# Tuning a minibinder against archaeal ribosomal protein eL33

The target, archaeal large ribosomal subunit protein eL33: MKGAVISIRRGLKRQYPNQAILVIKGVNSFNEACRLIGRKVILTLNSNKRIIGKIIRAHGKKGKVIARFRKPLPGQVIGTKVEIL

The starting design, an 88-residue minibinder: SLLSLPTIASNMIKGYLGDDLDDPDVREIAKIIRKEARLYRDDKEDAKKFFKKIMRLIRKKFGDEYDDFIEYVEDFGEDYLEYLEDNQ

A model of the two together, with the target as the first chain:
Amino acid sequence: MKGAVISIRRGLKRQYPNQAILVIKGVNSFNEACRLIGRKVILTLNSNKRIIGKIIRAHGKKGKVIARFRKPLPGQVIGTKVEIL
Amino acid sequence: SLLSLPTIASNMIKGYLGDDLDDPDVREIAKIIRKEARLYRDDKEDAKKFFKKIMRLIRKKFGDEYDDFIEYVEDFGEDYLEYLEDNQ
């Protein structure tokens, strides 16, 4: 299952440097996004390093999700492809 | 069909808490959430009460130790409430 990082999550009161908003191919609703909660996510950096994360919630109405990663994310991850297992 | 409160409760436990379920405090939080999810109907008004109740019970029992999780519940809960509004 394929997706991409849209942004690194930022709240009004704090930043979430280890959380990212993802778009996932073929996932277009809150209900579909909820079915993916708990799945592992692999983010591959340009250096071919991999950061492992997990989908923790659906985000909004259009099938986006939030994933929490094991490390803080560098800003270059925006637009990077991810694999959902 | 509509996503139910028990399904949302399971999603919160699996998504946020799932890696920490060896901790007895985390297991107690999961127990609170599962129990409360059965006590409310799957409409916006009751769902709002459910989210407020579990946040209150967690704060009562654990103080601010789990405030990051409570913030997750609040944010995910808001999106679920919008889902219910759009689908009722």
């Amino acid at each position: 299952m394929k997706g991409a990082v849209i942004s690194i999550r930022r709240g009004l009161k704090r930043q979430y440097p280890n959380q990212a908003i993802l778009v996932i191919k073929g996932v277009n609703s809150f209900n579909e996004a909820c079915r993916l909660i708990g799945r592992k996510v692999i983010l591959t950096l340009n250096s071919n390093k991999r950061i492992i994360g997990k989908i923790i919630r659906a985000h909004g109405k259009k099938g986006k999700v939030i994933a929490r990663f094991r490390k803080p994310l560098p800003g270059q991850v925006i637009g990077t492809k991810v694999e959902i297992l | 069909s509509l996503l139910s409160l028990p399904t949302i409760a399971s999603n919160m436990i699996k998504g946020y808490l799932g890696d920490d379920l060896d901790d007895p405090d985390v297991r107690e939080i999961a127990k609170i959430i599962r129990k409360e999810a059965r006590l409310y109907r799957d409409d916006k008004e009751d769902a709002k009460k459910f989210f407020k109740k579990i946040m209150r019970l967690i704060r009562k029992k654990f103080g601010d130790e789990y405030d990051d999780f409570i913030e997750y519940v609040e944010d995910f809960g808001e999106d679920y409430l919008e889902y219910l509004e759009d689908n009722q």

The site on the target combined a hydrophobic patch (Phe30, Cys34, Ile37), a stretch of strand from Lys54 to Ala58, and a basic rim that included Arg9, Arg14, Lys54, Arg57 and Lys61. The binder met it with its N-terminal loop, helix 1 and the acidic, aromatic face of helix 4.

All structures and binding effects here were computed, not measured. Each step mutated the binder and compared the variant with the reference, meaning the best design up to that point.

## 1. Ile8→Val

Here's the deal with the Ile8→Val variant: it was predicted to bind far worse. Ile8, in helix 1, had only grazed the target's Phe30 and Cys34, yet with valine the binder could not be placed reliably. The lost methyl group may have supported the binder's own packing beside the patch.

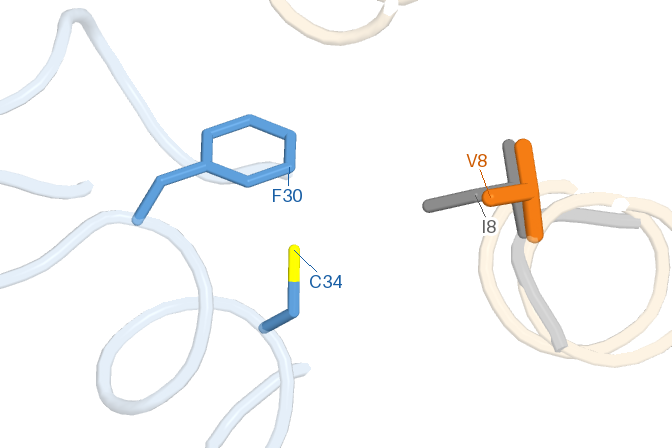
Ile8→Val near the target's Phe30 and Cys34, with the old side chain in gray, the new one in orange and target residues in blue. Dashes in these pictures mark polar contacts in a single prediction; the discussion ignores those that don't recur across predictions.

## 2. Pro6→Ser, Asn11→Lys and Tyr16→Phe

Helix 1 received Pro6→Ser, Asn11→Lys and Tyr16→Phe, and the predicted outcome for binding was little change. Position 6 had no lasting contact either way. Lys11 kept asparagine's contact with the target's Ile37 and added a hydrogen bond to the Cys34 backbone, while Phe16 preserved a backbone hydrogen bond to the target's Arg68. The binder's Ile8 also settled against Phe30, but the starting design remained the reference.

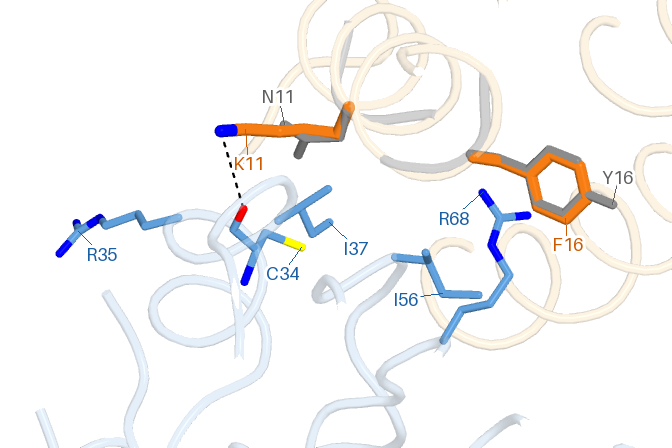
Asn11→Lys and Tyr16→Phe with the target's Cys34, Ile37, Ile56 and Arg68.

## 3. Ser4→Thr, Asn11→Lys and Tyr16→Phe

Set against the reference, the variant with Ser4→Thr, Asn11→Lys and Tyr16→Phe was a roughly equivalent binder in the prediction. Loop position 4 stayed clear of the target, and Lys11 and Phe16 behaved as before. The backbone of the binder's Ser1 gained a hydrogen bond to the target's Asn31. Again, extra contacts brought no advantage, and nothing was kept.

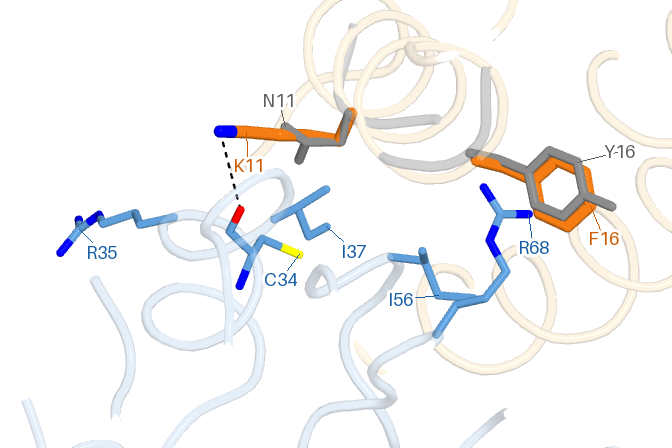
Asn11→Lys and Tyr16→Phe beside the target's Cys34, Arg35, Ile37 and Arg68.

## 4. Asn11→Val, Asp75→Phe and Phe76→Ser

With Asn11→Val, Asp75→Phe and Phe76→Ser, binding was expected to be severely compromised. No dependable complex emerged. In helix 4, Phe76 had nestled among the target's Phe30, Cys34, Ile37, Arg57 and Ala58, a space serine is too small to fill. Asp75 had formed a salt bridge with the target's Arg9, which phenylalanine cannot do. Either loss could have mattered, as could the change at Asn11 beside the target's Ile37.

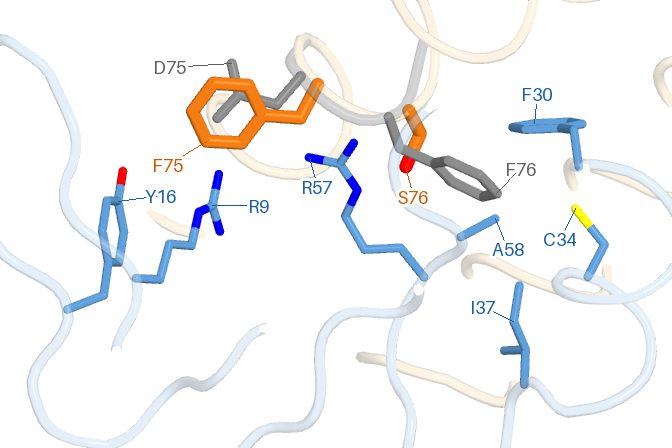
Phe76→Ser and Asp75→Phe, overlaid on the reference's pose, with the target's Arg9, Phe30, Cys34, Ile37 and Arg57.

## 5. Lys14→Arg, Asp68→Pro and Tyr80→Lys

Predicted affinity after Lys14→Arg, Asp68→Pro and Tyr80→Lys stood far below the reference's, and the binder's position was uncertain. Lys14 had hydrogen-bonded to the backbone of the target's Ile37, Asp68 had paired with the target's Arg14, and Tyr80 had rested on its Phe30. Arginine kept the charge, but proline removed an acid and may have strained helix 4, while lysine replaced a ring. The blame could not be divided.

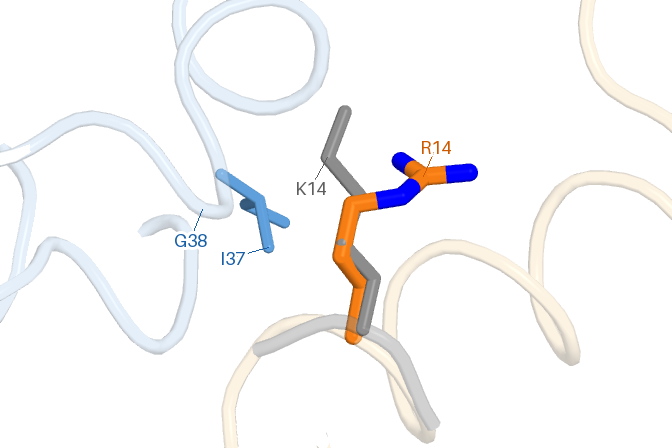
Lys14→Arg, overlaid on the reference's pose, next to the target's Ile37 and Gly38.

## 6. Asp20→Glu, Ile58→Val and Glu65→Lys

As for the variant with Asp20→Glu, Ile58→Val and Glu65→Lys, it was predicted to bind better. These positions lay in a loop, helix 3 and helix 4 respectively, and none consistently touched the target before or after. The contacts therefore did not explain the gain, and no single mutation could be credited. All three were carried forward in the new reference.

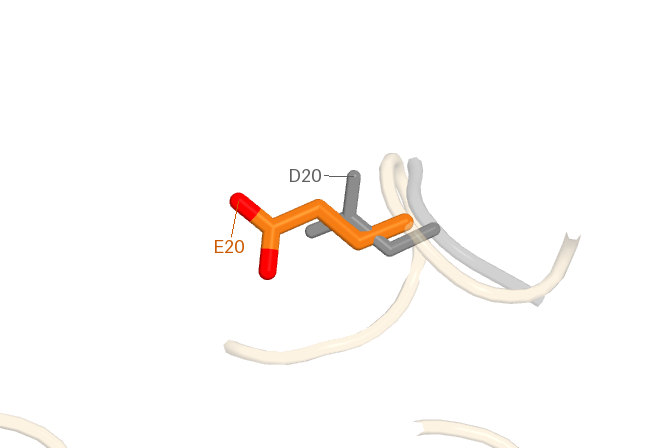
Asp20→Glu, with no target residue near enough to be drawn.

## 7. Tyr16→Phe

Tyr16→Phe was made by itself, and the computed outcome for binding was a decline. The backbone hydrogen bond to the target's Arg68 survived, so the contacts offered no explanation. Steps 2 and 3 had tolerated this mutation, but with other changes and on the earlier reference. Any benefit from the tyrosine hydroxyl apparently depended on context.

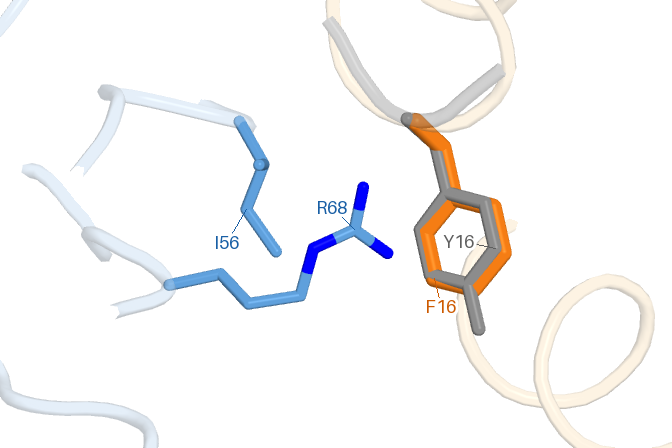
The binder's Tyr16→Phe beside the target's Ile56 and Arg68.

## 8. Leu3→Trp, Phe76→Leu and Tyr83→Glu

The variant with Leu3→Trp, Phe76→Leu and Tyr83→Glu was a much weaker predicted binder than the reference, with no trustworthy binding mode. All three original residues had touched the target's Phe30. Added bulk, a lost ring and a new charge arrived together around that patch, so their effects could not be separated here.

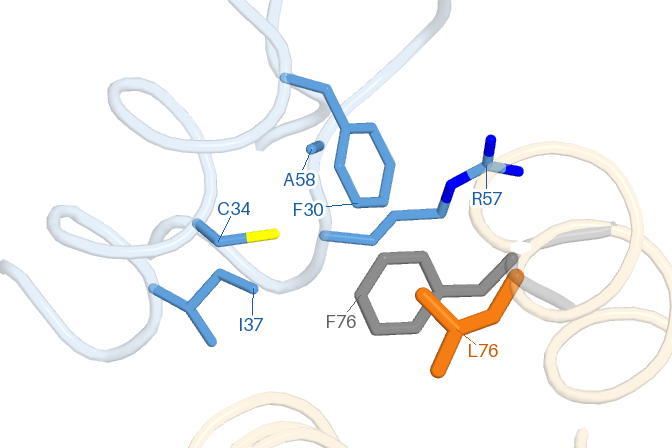
Phe76→Leu, overlaid on the reference's pose, among the target's Phe30, Cys34, Ile37, Arg57 and Ala58.

## 9. Leu3→Phe

With Leu3→Phe alone, the prediction was for badly compromised binding. From the N-terminal loop, leucine had fitted against the target's Phe30, Asn31 and Cys34, whereas phenylalanine left the complex poorly defined. Together with the tryptophan of step 8, this suggested that the spot suits a branched aliphatic side chain better than a rigid ring.

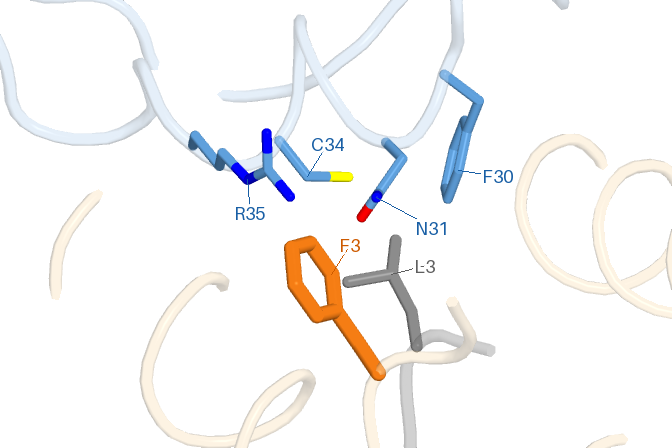
Leu3→Phe by the target's Phe30, Asn31, Cys34 and Arg35.

## 10. Met55→Lys

Modelled affinity after Met55→Lys fell below that of the reference. Neither residue at this helix 3 position made a persistent contact with the target, so the interface gave no direct reason. A charge in place of a hydrophobic side chain may have unsettled the binder's own fold.

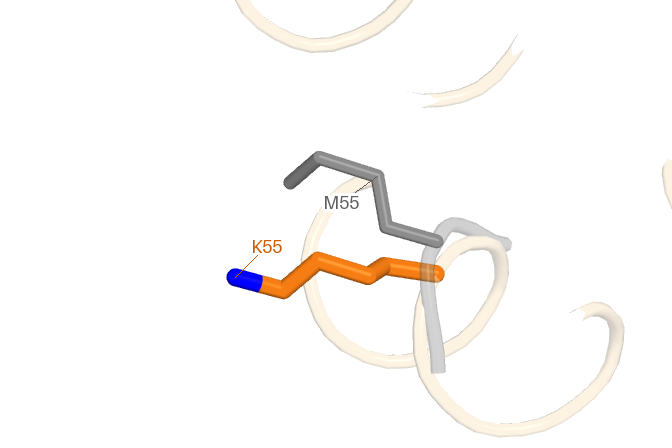
Met55→Lys, with no target residue within drawing range.

## 11. Lys14→Leu

The story with Lys14→Leu was that it was predicted to bind far worse. Leucine retained the backbone hydrogen bond to the target's Lys54 but lost the contact that lysine made with the target's Ile37 in this reference. Farther away, the binder's Phe76 left Phe30 and its Asp79 lost a hydrogen bond to the Gly60 backbone. Lysine's long, flexible side chain may have helped seat the whole interface.

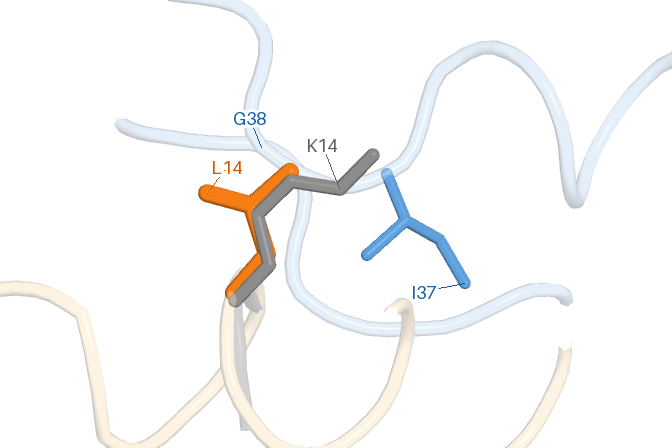
The binder's Lys14→Leu next to the target's Ile37 and Gly38.

## 12. Asp75→Ser

Asp75→Ser was introduced into helix 4, and the predicted outcome for binding was a steep decline. Aspartate had formed a salt bridge with the target's Arg9, and with short, neutral serine no convincing complex was found. This isolated the position first changed in step 4 and pointed to its negative charge as an anchor.

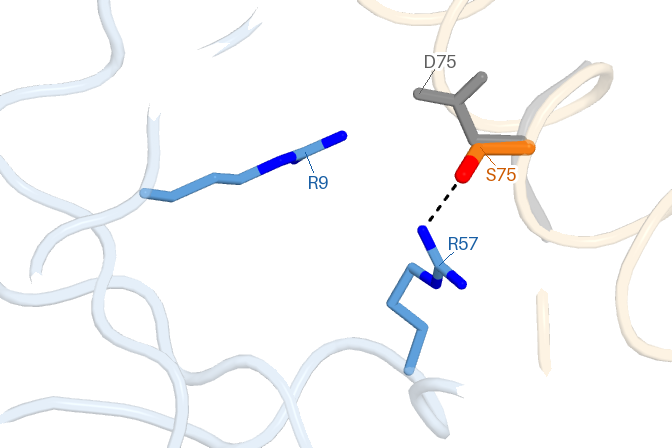
Asp75→Ser with the target's Arg9 and Arg57.

## 13. Asn11→Leu, Phe76→Tyr and Tyr80→Trp

Compared with the reference, the variant with Asn11→Leu, Phe76→Tyr and Tyr80→Trp was computed to be a far weaker binder. Leu11 reached the target's Cys34 as well as Ile37, and Trp80 stayed on Phe30. The binder's Lys14 and Tyr16 gained contacts with Gly38 and Ile56 respectively. Tyr76, however, held only Phe30 and Arg57, losing Cys34 and Ile37. Its hydroxyl may have been unwelcome in the hydrophobic patch, though the other mutations could also have been responsible.

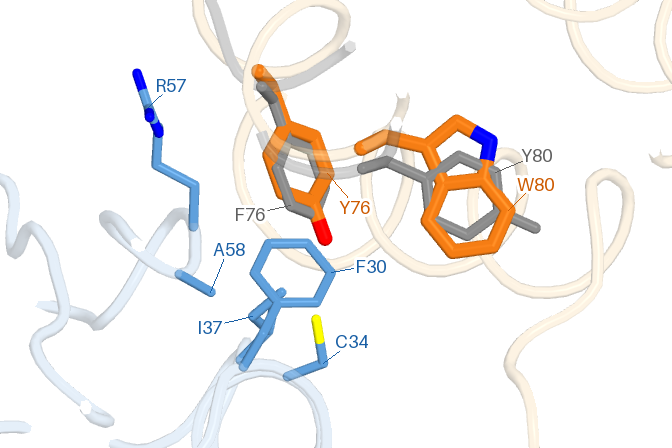
Phe76→Tyr and Tyr80→Trp against the target's Phe30, Cys34, Ile37 and Arg57.

## 14. Tyr83→Glu

Given Tyr83→Glu, binding would be heavily compromised, according to the prediction. Tyrosine, late in helix 4, had lain against the target's Phe30, and the glutamate variant found no reliable placement. This part of step 8 was thus damaging by itself. Even on a basic target, an acid seemed a poor substitute for a ring facing an aromatic residue.

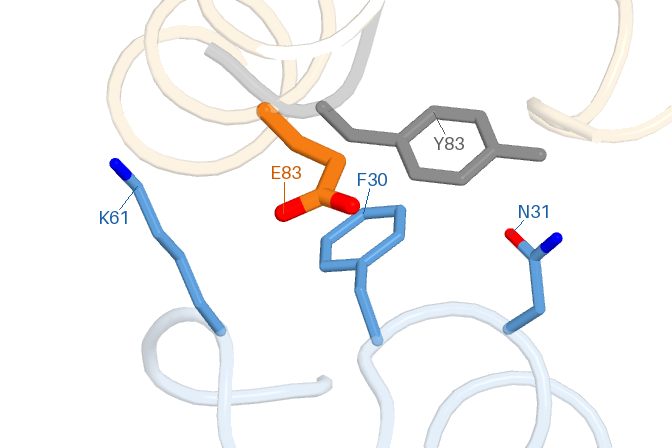
Tyr83→Glu near the target's Phe30, Asn31 and Lys61.

## 15. Glu71→Ala

After Glu71→Ala, predicted affinity stood below the reference's. From helix 4, glutamate had made a salt bridge with the target's Arg14 and a hydrogen bond with the target's Tyr16. Alanine merely leaned on Arg14. The penalty was milder than for Asp75→Ser, perhaps because the binder's Asp68 offered Arg14 another acidic partner.

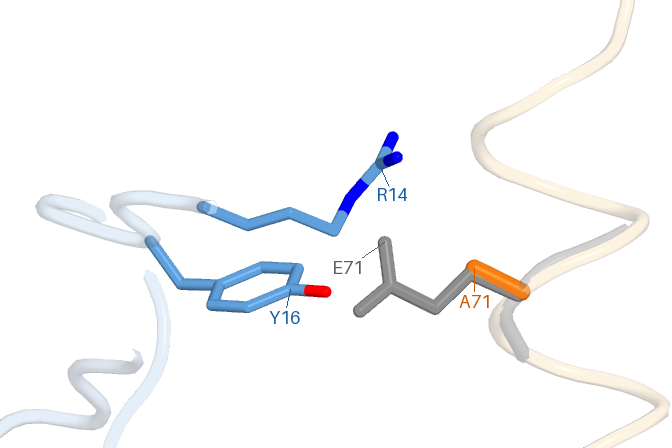
Glu71→Ala facing the target's Arg14 and Tyr16.

## 16. Asp75→Arg, Glu82→Asp and Tyr83→Val

Here's how the variant with Asp75→Arg, Glu82→Asp and Tyr83→Val fared: it was predicted to bind far worse. Its docking was too uncertain to read contacts from. Arg75 put a positive charge where aspartate had paired with the target's Arg9, and Val83 removed the ring that had covered Phe30. Both fitted the lessons of steps 12 and 14, whereas Glu82 had had no stable partner on the target.

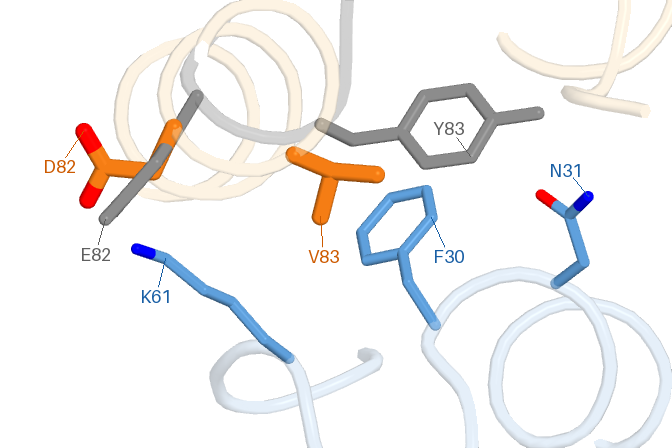
Tyr83→Val and Glu82→Asp with the target's Phe30, Asn31 and Lys61.

## 17. Glu71→Leu, Phe76→Leu and Tyr80→Ile

Helix 4 took Glu71→Leu, Phe76→Leu and Tyr80→Ile, and the modelled result for binding was a sharp drop. No credible arrangement of the complex remained. Leu71 could not replace glutamate's polar bonds to the target's Arg14 and Tyr16, and both of the other mutations took rings away from its Phe30. Hydrophobicity alone seemed insufficient, although the individual costs were unknown.

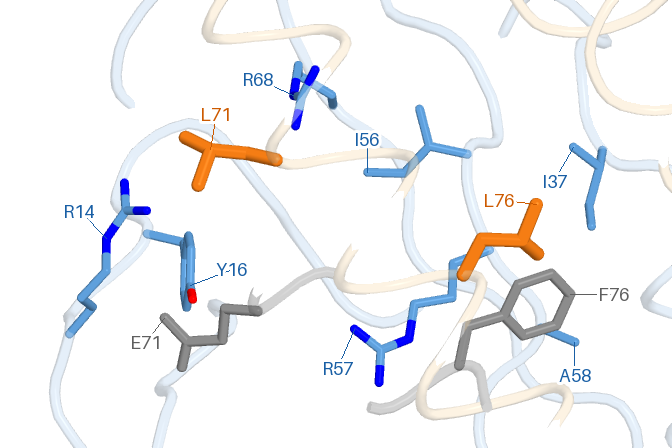
Phe76→Leu and Glu71→Leu with the target's Arg14, Tyr16, Ile37, Arg57 and Ala58.

## 18. Leu39→Asn

Set beside the reference, the Leu39→Asn variant was a stronger predicted binder. Position 39, in helix 2, had no regular contact with the target as either residue. The binder's Phe76 did regain a contact with the target's Ala58 that it had made in the starting design. A subtle shift in helix packing might account for that, but the link was unproven. The mutation was kept.

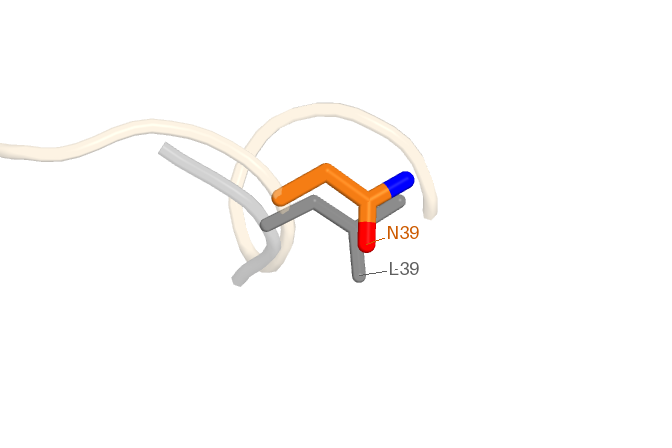
Leu39→Asn, with no target residue close enough to appear.

## What this target wants from a binder

The best design came from step 18 and carried Asp20→Glu, Leu39→Asn, Ile58→Val and Glu65→Lys. It was predicted to bind better than the starting design, through a confidently modelled interface.

Its sequence: SLLSLPTIASNMIKGYLGDELDDPDVREIAKIIRKEARNYRDDKEDAKKFFKKIMRLVRKKFGDKYDDFIEYVEDFGEDYLEYLEDNQ

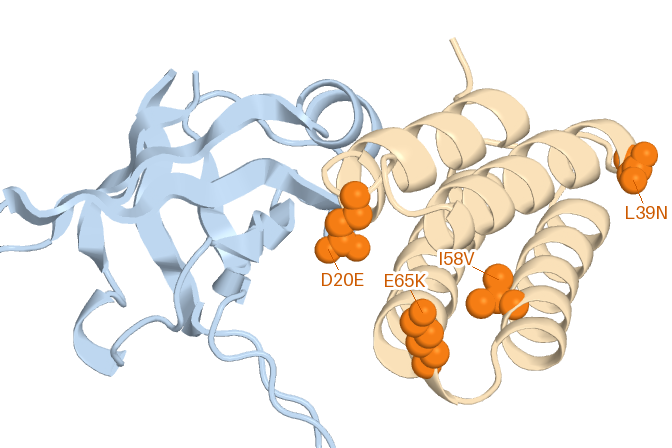
The final complex, with the target in pale blue, the binder in pale orange and side chains that differ from the start as orange spheres.

The predictions favored close-fitting nonpolar cover for the target's Phe30, Cys34 and Ile37, supplied by the binder's Leu3, Phe76, Tyr80 and Tyr83. Single mutations supported leucine at position 3, isoleucine at 8, lysine at 14 and tyrosine at 83. Every variant that altered Phe76 or Tyr80 also fared far worse, though neither was changed alone.

Around the patch, the predictions favored acids facing the basic rim, above all the binder's Asp75 opposite Arg9 and, less strongly, Glu71 near the target's Arg14 and Tyr16. The binder's Asp19, Asp68, Asp79 and Asp86 paired with the target's Lys54, Arg14, Arg57 and Lys61 respectively, but were not tested individually. The same was true of its Tyr72, which lay along Ile56 and Arg57.

The changes to avoid, by these predictions, were a ring at binder position 3, a shorter side chain at 8, leucine at 14, a charge at 55 or 83, and loss of the acids at 71 and 75. Tyrosine was the safer choice at 16. Both predicted gains came from outside the interface, so the favored approach was to preserve the contact residues and vary the scaffold behind them with care.